# Side-chain swaps in a minibinder against a polysaccharide deacetylase

Our target was a polysaccharide deacetylase from a Cloacimonadota bacterium.

Target sequence: MFDFTLKIYGELLTNLRKAGYKFQRIEDYIQAPLDKVVLLRHDVDLRSYSALRLARFEARLGIKSTYYFRVVKQSFNPRIIRDIVKLGHEVGYHYEDLATHD

Starting binder: MRKSLYKQAKKAGILVIDFADGRVSSDPEEVLPLSRRDGTDVRLYDAIRKRRKKPLIIILLNDDSESREQVRESFRELLEVFKTN

Modelled complex:
């Protein structure tokens, strides 16, 4: 059965593109920002395969985004991370939320 | 309310949307707690504040724990704001 959330997400992304938005990975924006840009960031805590599914979906639309992985056994899968990078996405890591507490 | 903030952010060109926390903001300082200790958050904030036109920043939690109906409704609201002629 097709995931209705993914369908609506695809419609949002398509309509942003129709409205003239470009998509940049966060590092690309930092280095060479464009006007009228969407920065998509995915925080991956537990479900690395679900992240790969989203990354493939975005790649089929020609979109490059940014995936931040929590460094824990459950979500840290080097093969999945490598596949996301090969699709053209940026990968980052997050540990504890140092900015909100420490 | 939320739909109104989305429209204001569309006009201004800045919108931070964090679906995990249900948070919507047009303040670029909101990116600071969203990044991690590798310094990317500071560099992103610097890049944003230097530009006249701000980016739309959409942050998605890829986690089973959230209601899928809330996520769908949030996407529908955003779609209505950005669904143009």

Every structure and every effect on binding here was a computed prediction, not a measurement.

## 1. Arg36Ser

Take Arg36Ser, and its predicted consequence for complex formation: essentially none. This binder loop arginine had leaned on the target's Tyr68, close to the like charge of Arg41. Serine only grazed target Tyr68 and Tyr93, so lost packing and relieved repulsion may have cancelled. The starting binder remained our parent sequence, the best so far.

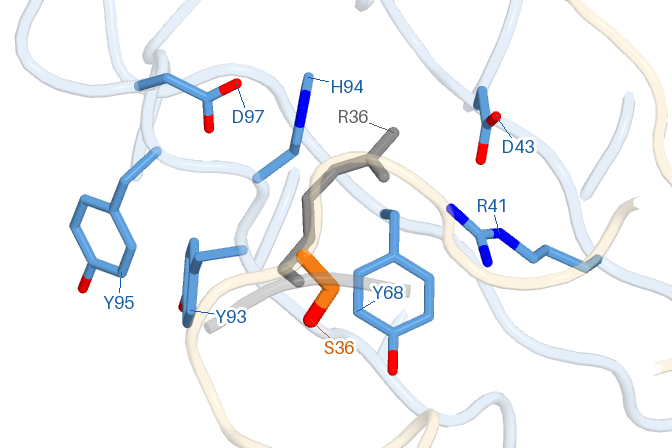
Arg36Ser, old side chain gray and new orange, with target residues in blue, including Arg41, Tyr68 and Tyr93. In every panel, a dashed line is a polar contact in that particular model; the text follows the consensus of the predictions, so the two can differ.

## 2. Leu60Ala

When Leu60Ala was introduced, predicted binding weakened. Leu60, on the binder's third strand, had packed against target Tyr9 and His42 and made backbone hydrogen bonds with Arg41 and Asp43. Alanine kept only the Tyr9 and Arg41 contacts, suggesting that a bulkier side chain helped seat the strand.

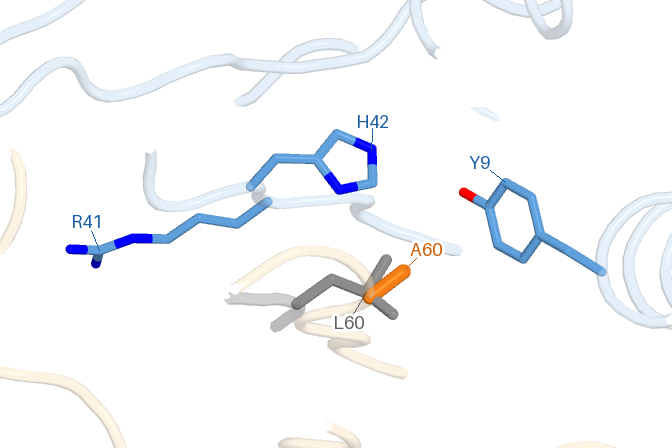
Leu60Ala beside target Tyr9, Arg41 and His42.

## 3. Arg51Ile

In this model, Arg51Ile appeared to leave the binder far worse at binding. From a loop, the arginine had lain against target Tyr29 and Pro33 and formed a salt bridge with Asp35. Isoleucine, shorter and uncharged, found no lasting partner. The binder shifted, and its Arg43 lost a salt bridge to target Glu27.

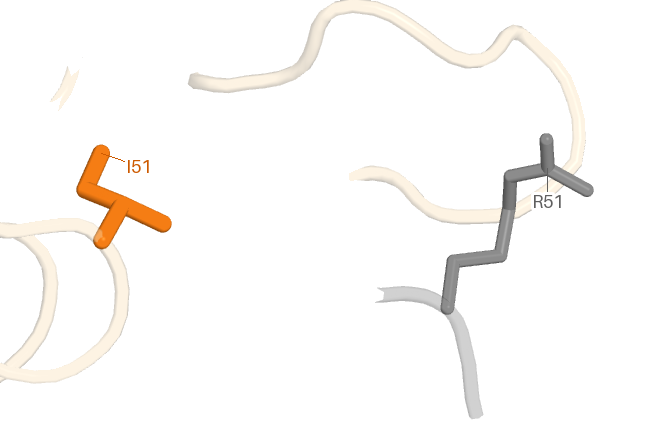
Arg51Ile, with the old binder laid onto the new pose and no target residue near enough to draw.

## 4. Leu78Glu

For Leu78Glu, the computed consequence was a loss of binding. Leucine, on the binder's third helix, had made a hydrophobic contact with target Leu12. The mutant docked differently, its glutamate pairing with target Arg41 and touching Tyr68. Presumably a charge was poorly suited to the greasy surface around Leu12.

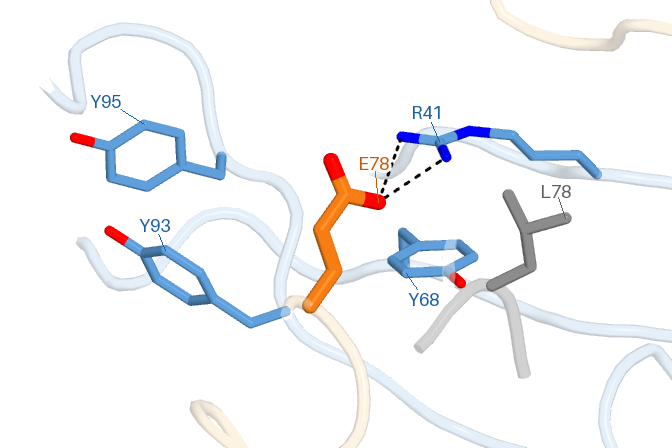
Leu78Glu near target Arg41 and Tyr68, with the old binder overlaid on the new pose.

## 5. Lys83Tyr

With Lys83Tyr in the binder, predicted binding fell sharply. This third-helix lysine had only brushed target Asn15, whereas tyrosine hydrogen-bonded to target Glu90 in a different binding arrangement. So faint an original contact did not explain so large a loss.

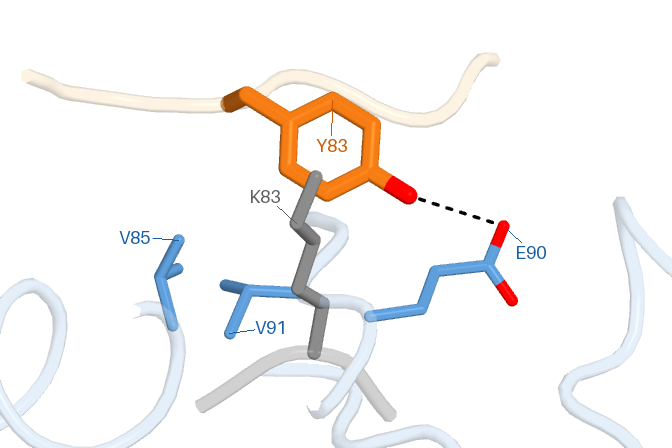
Lys83Tyr near target Val85, Glu90 and Val91, with the old binder overlaid on the new pose.

## 6. Arg51Lys

Arg51Lys seemed to leave the modelled binder no better or worse. Lysine still rested on target Pro33, though it gave up Tyr29 and the Asp35 salt bridge. Set beside isoleucine, this suggested that a long, flexible, positive side chain mattered more than that particular bridge.

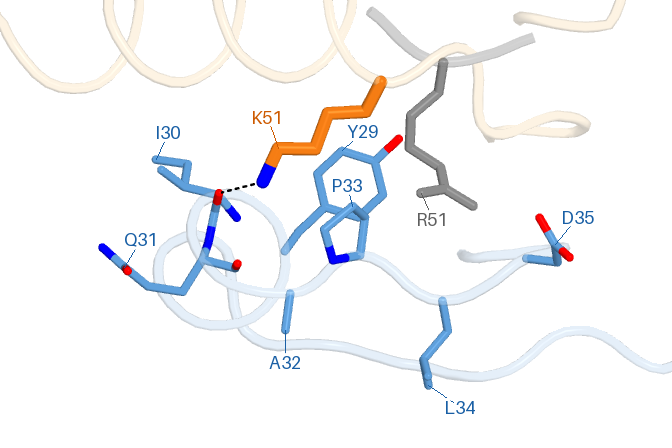
Arg51Lys beside target Tyr29, Pro33 and Asp35.

## 7. Ile48Tyr

Consider Ile48Tyr, and its predicted effect on the complex: little difference. Both side chains, on the binder's second helix, merely skimmed target Tyr29. The binder shifted and traded some neighbouring contacts, but the ring found no firm purchase of its own.

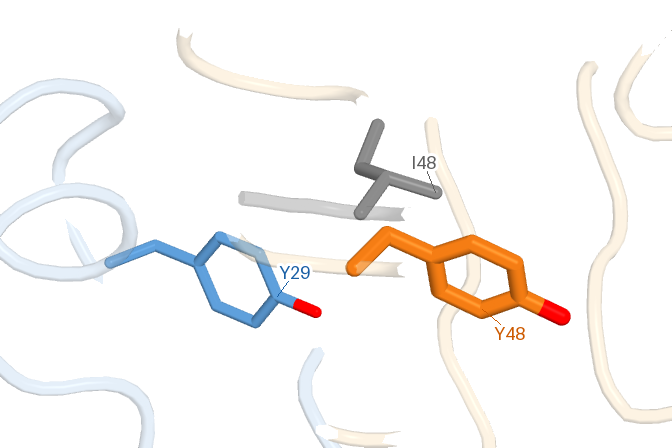
Ile48Tyr beside target Tyr29.

## 8. Pro55Phe

When Pro55Phe went in, predicted binding stayed about the same. The loop proline had sat against target Tyr29 and Leu39. In a shifted pose, phenylalanine met target Tyr21 and Lys36 and made a backbone hydrogen bond with Val37, apparently an even trade.

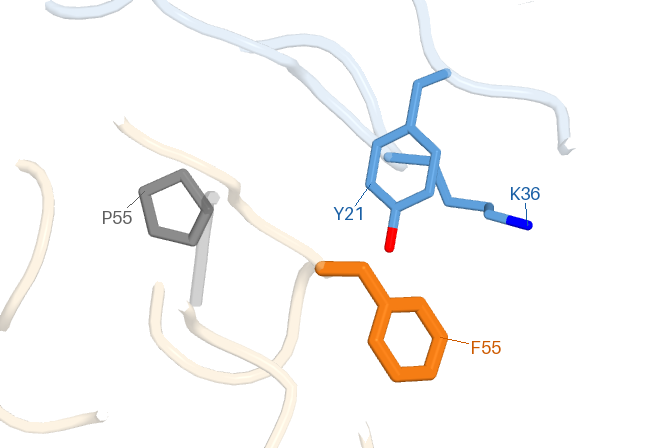
Pro55Phe near target Tyr21 and Lys36, with the old binder overlaid on the new pose.

## 9. Leu78Ile

In the model, Leu78Ile left binding much as it was. Isoleucine covered target Leu12 as leucine had. Recall the glutamate here: together, these mutants suggested that the position needed hydrophobic character more than an exact shape. The parent sequence was still the starting binder.

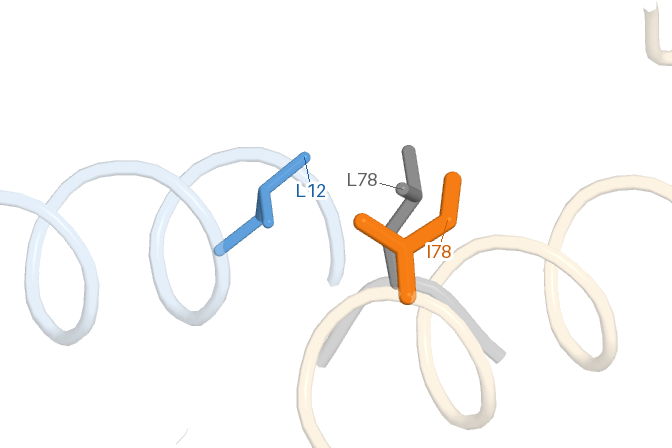
Leu78Ile beside target Leu12.

## 10. Lys54Tyr

For Lys54Tyr, the predicted consequence for complex formation was a gain. The loop lysine had lacked a stable partner, while tyrosine packed against target Asp35, perhaps because a rigid ring offered a broader surface. Nearby, binder Arg51 gained a hydrogen bond to the backbone of target Leu34, and binder Pro55 moved from target Tyr29 and Leu39 to Tyr21 and Lys36. This mutant became the parent sequence.

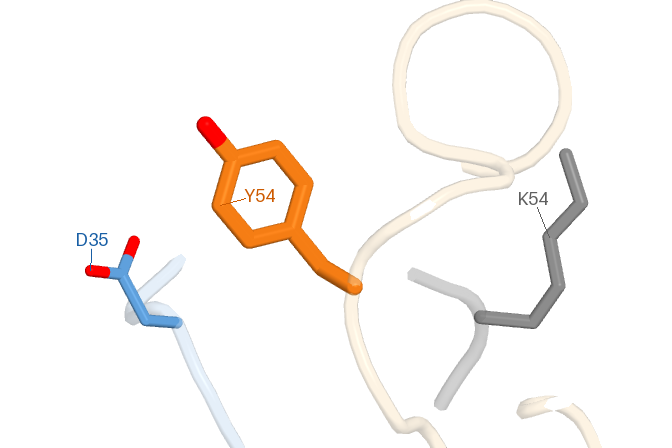
Lys54Tyr near target Asp35, with the old binder overlaid on the new pose.

## 11. Lys53Gly

Once Lys53Gly was added, predicted binding weakened greatly. Neither residue held on to the target, yet the mutant docked differently. Direct contacts offered no explanation, though glycine's backbone freedom may have loosened the binder loop carrying Arg51 and Tyr54.

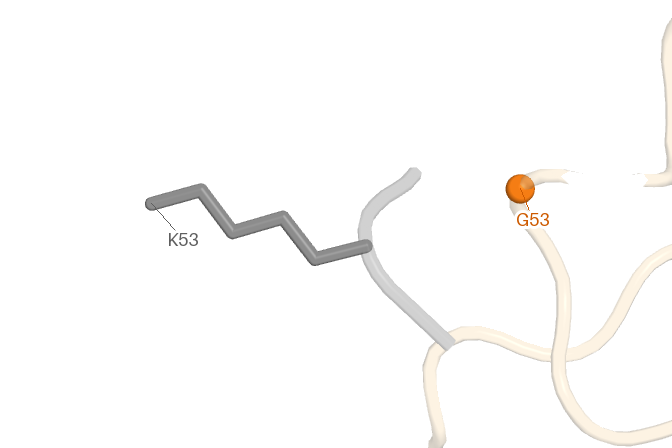
Lys53Gly, with the old binder laid onto the new pose and no target residue near enough to draw.

## 12. Phe75Leu

Phe75Leu appeared to make the modelled binder neither better nor worse. In the parent sequence, this third-helix ring had touched target Thr5, Ile8 and Tyr9. Leucine retained only Tyr9, so the aromatic ring seemed dispensable. The swap was not kept.

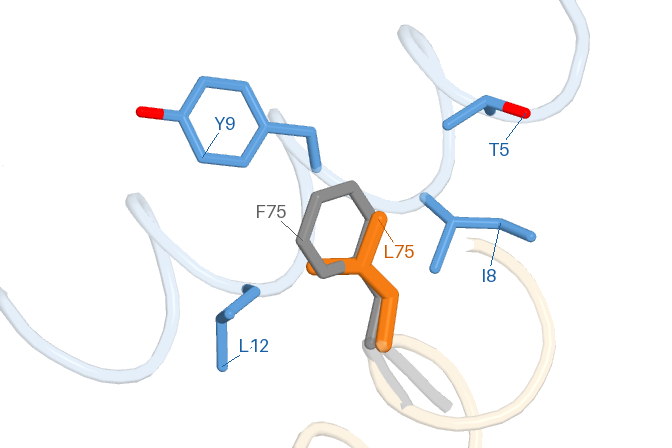
Phe75Leu among target Thr5, Ile8, Tyr9 and Leu12.

## 13. Phe75Ile

Now Phe75Ile, and its computed consequence for binding: a large gain. Isoleucine let go of target Thr5, kept Ile8 and Tyr9, and reached Leu12. Since the equally large leucine had brought no benefit, branching near the backbone may have fitted this helical face better.

Distant contacts changed too, so local fit may not have been the whole story. Binder Phe19 met target Leu12, and the backbones of binder Ala9 and Pro33 hydrogen-bonded to target Tyr21 and Arg41, respectively. Ile75 joined Tyr54 in the parent sequence.

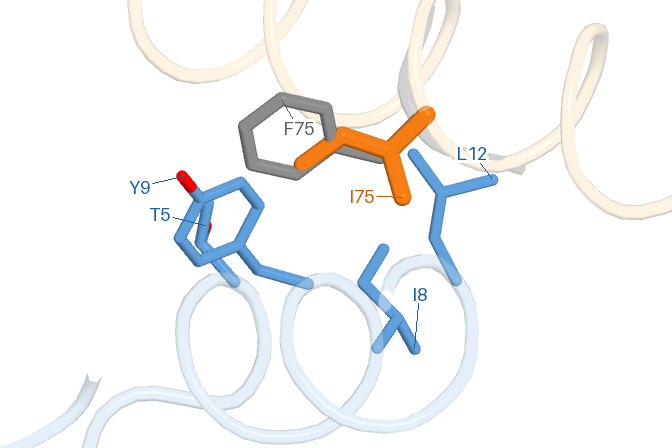
Phe75Ile among target Thr5, Ile8, Tyr9 and Leu12.

## 14. Arg68Glu

When Arg68Glu was introduced, predicted binding hardly moved. The third-helix arginine had sat near the like charge of target Arg47. Glutamate removed that repulsion and hydrogen-bonded to target Thr5 and the backbone of Phe2. Such bonds may have done little more than replace bonds to water, and the parent sequence stood.

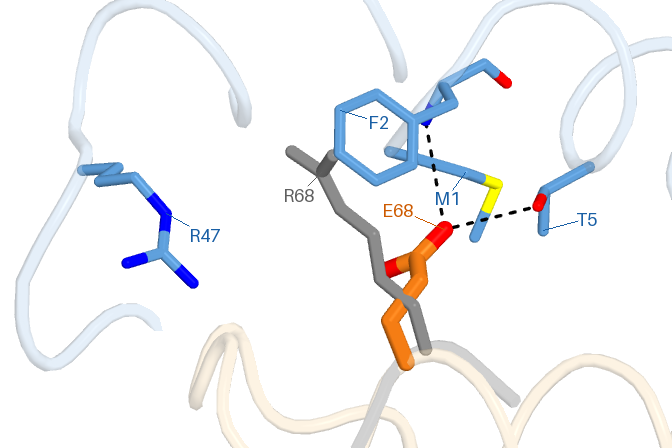
Arg68Glu with target Met1, Phe2, Thr5 and Arg47.

## 15. Leu56Val

In this model, Leu56Val left the binder much worse at binding. Both third-strand residues touched target Tyr29, Val37 and Leu39, so the local partners did not account for it. The shorter valine may have reseated the strand, since binder Pro55 lost target Lys36, and binder Ala9 lost its bond to target Tyr21.

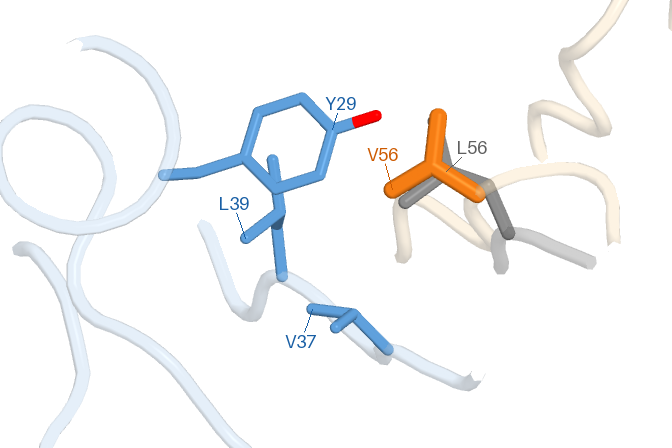
Leu56Val among target Tyr29, Val37 and Leu39.

## 16. Asn62Leu

For Asn62Leu, the predicted result was a heavy loss of binding. Just past the binder's third strand, asparagine had hydrogen-bonded to target Asp45. Leucine's side chain could not do that, and in a shifted pose it made no lasting contact. This acidic spot probably called for a polar partner.

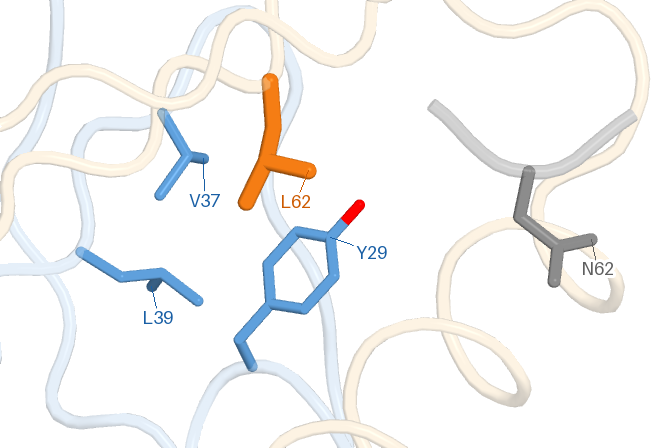
Asn62Leu with target Tyr29, Val37 and Leu39, the old binder overlaid on the new pose.

## 17. Leu61Lys

With Leu61Lys introduced, computed binding dropped steeply. Notice that the binder's strand had by now slipped one residue along the target, so Leu61 filled Leu60's original role, packing against target Tyr9 and His42 and pairing with the backbone of Arg41 and Asp43. Lysine exchanged all that for a salt bridge to target Asp45 as the pose shifted, seemingly a poor substitute for a hydrophobic anchor.

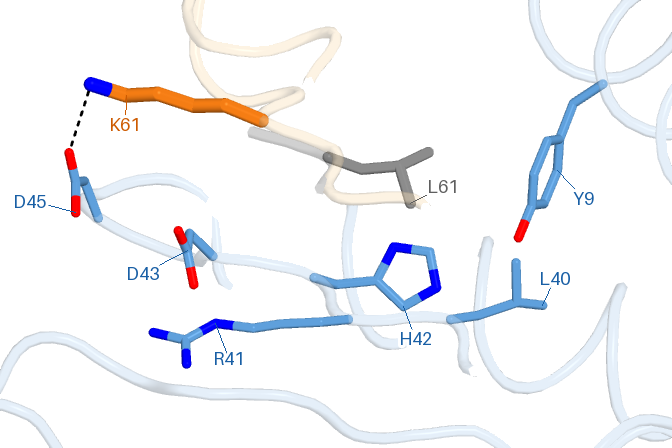
Leu61Lys with target Tyr9, Arg41, His42, Asp43 and Asp45.

## 18. Pro55Val

Pro55Val appeared to leave the modelled binder far weaker. Proline had contacted target Tyr21 and Lys36 and bonded to the backbone of Val37. Valine lay against target Tyr29 and Leu39 instead, and binder Tyr54 lost target Asp35. Phenylalanine had been tolerated in the earlier parent sequence, so the likely trouble was this displacement more than the loss of proline itself.

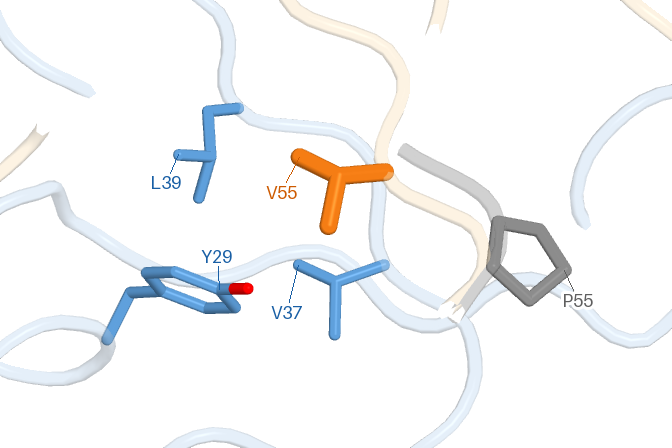
Pro55Val near target Tyr29, Val37 and Leu39, with the old binder overlaid on the new pose.

## What this target wanted

The best design carried Lys54Tyr+Phe75Ile and was predicted to bind far better than the starting binder, with a confidently modelled interface.

Final binder: MRKSLYKQAKKAGILVIDFADGRVSSDPEEVLPLSRRDGTDVRLYDAIRKRRKYPLIIILLNDDSESREQVRESIRELLEVFKTN

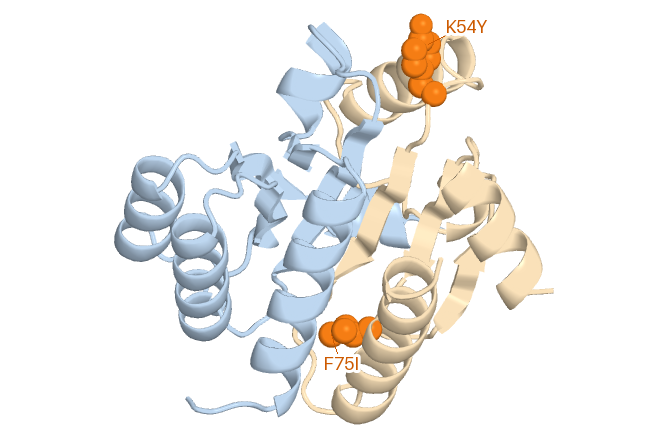
The whole final complex, target pale blue and binder pale orange, with the Lys54Tyr+Phe75Ile side chains as orange spheres.

So what did the predictions favor? At the centre was a binder strand paired with the target's backbone from Val37 to Asp43, with leucines at binder positions 56 and 61 and a hydrogen-bonding asparagine just beyond, at 62. Alongside it, the binder's third helix offered hydrophobic side chains to the target helix bearing Ile8, Tyr9 and Leu12: isoleucine at binder position 75, and leucine or isoleucine at 78. In the binder loop facing target Pro33 to Lys36, the predictions favored a long positive residue at 51, tyrosine at 54 and, alongside that tyrosine, proline over valine at 55.

They disfavored shortening the binder's Leu56 or Leu60, putting charge at 61 or 78, placing aliphatic residues at 51 or 62, and introducing glycine at 53 or tyrosine at 83. New salt bridges did not make up for lost hydrophobic packing, and removing like-charge pairs brought no predicted gain.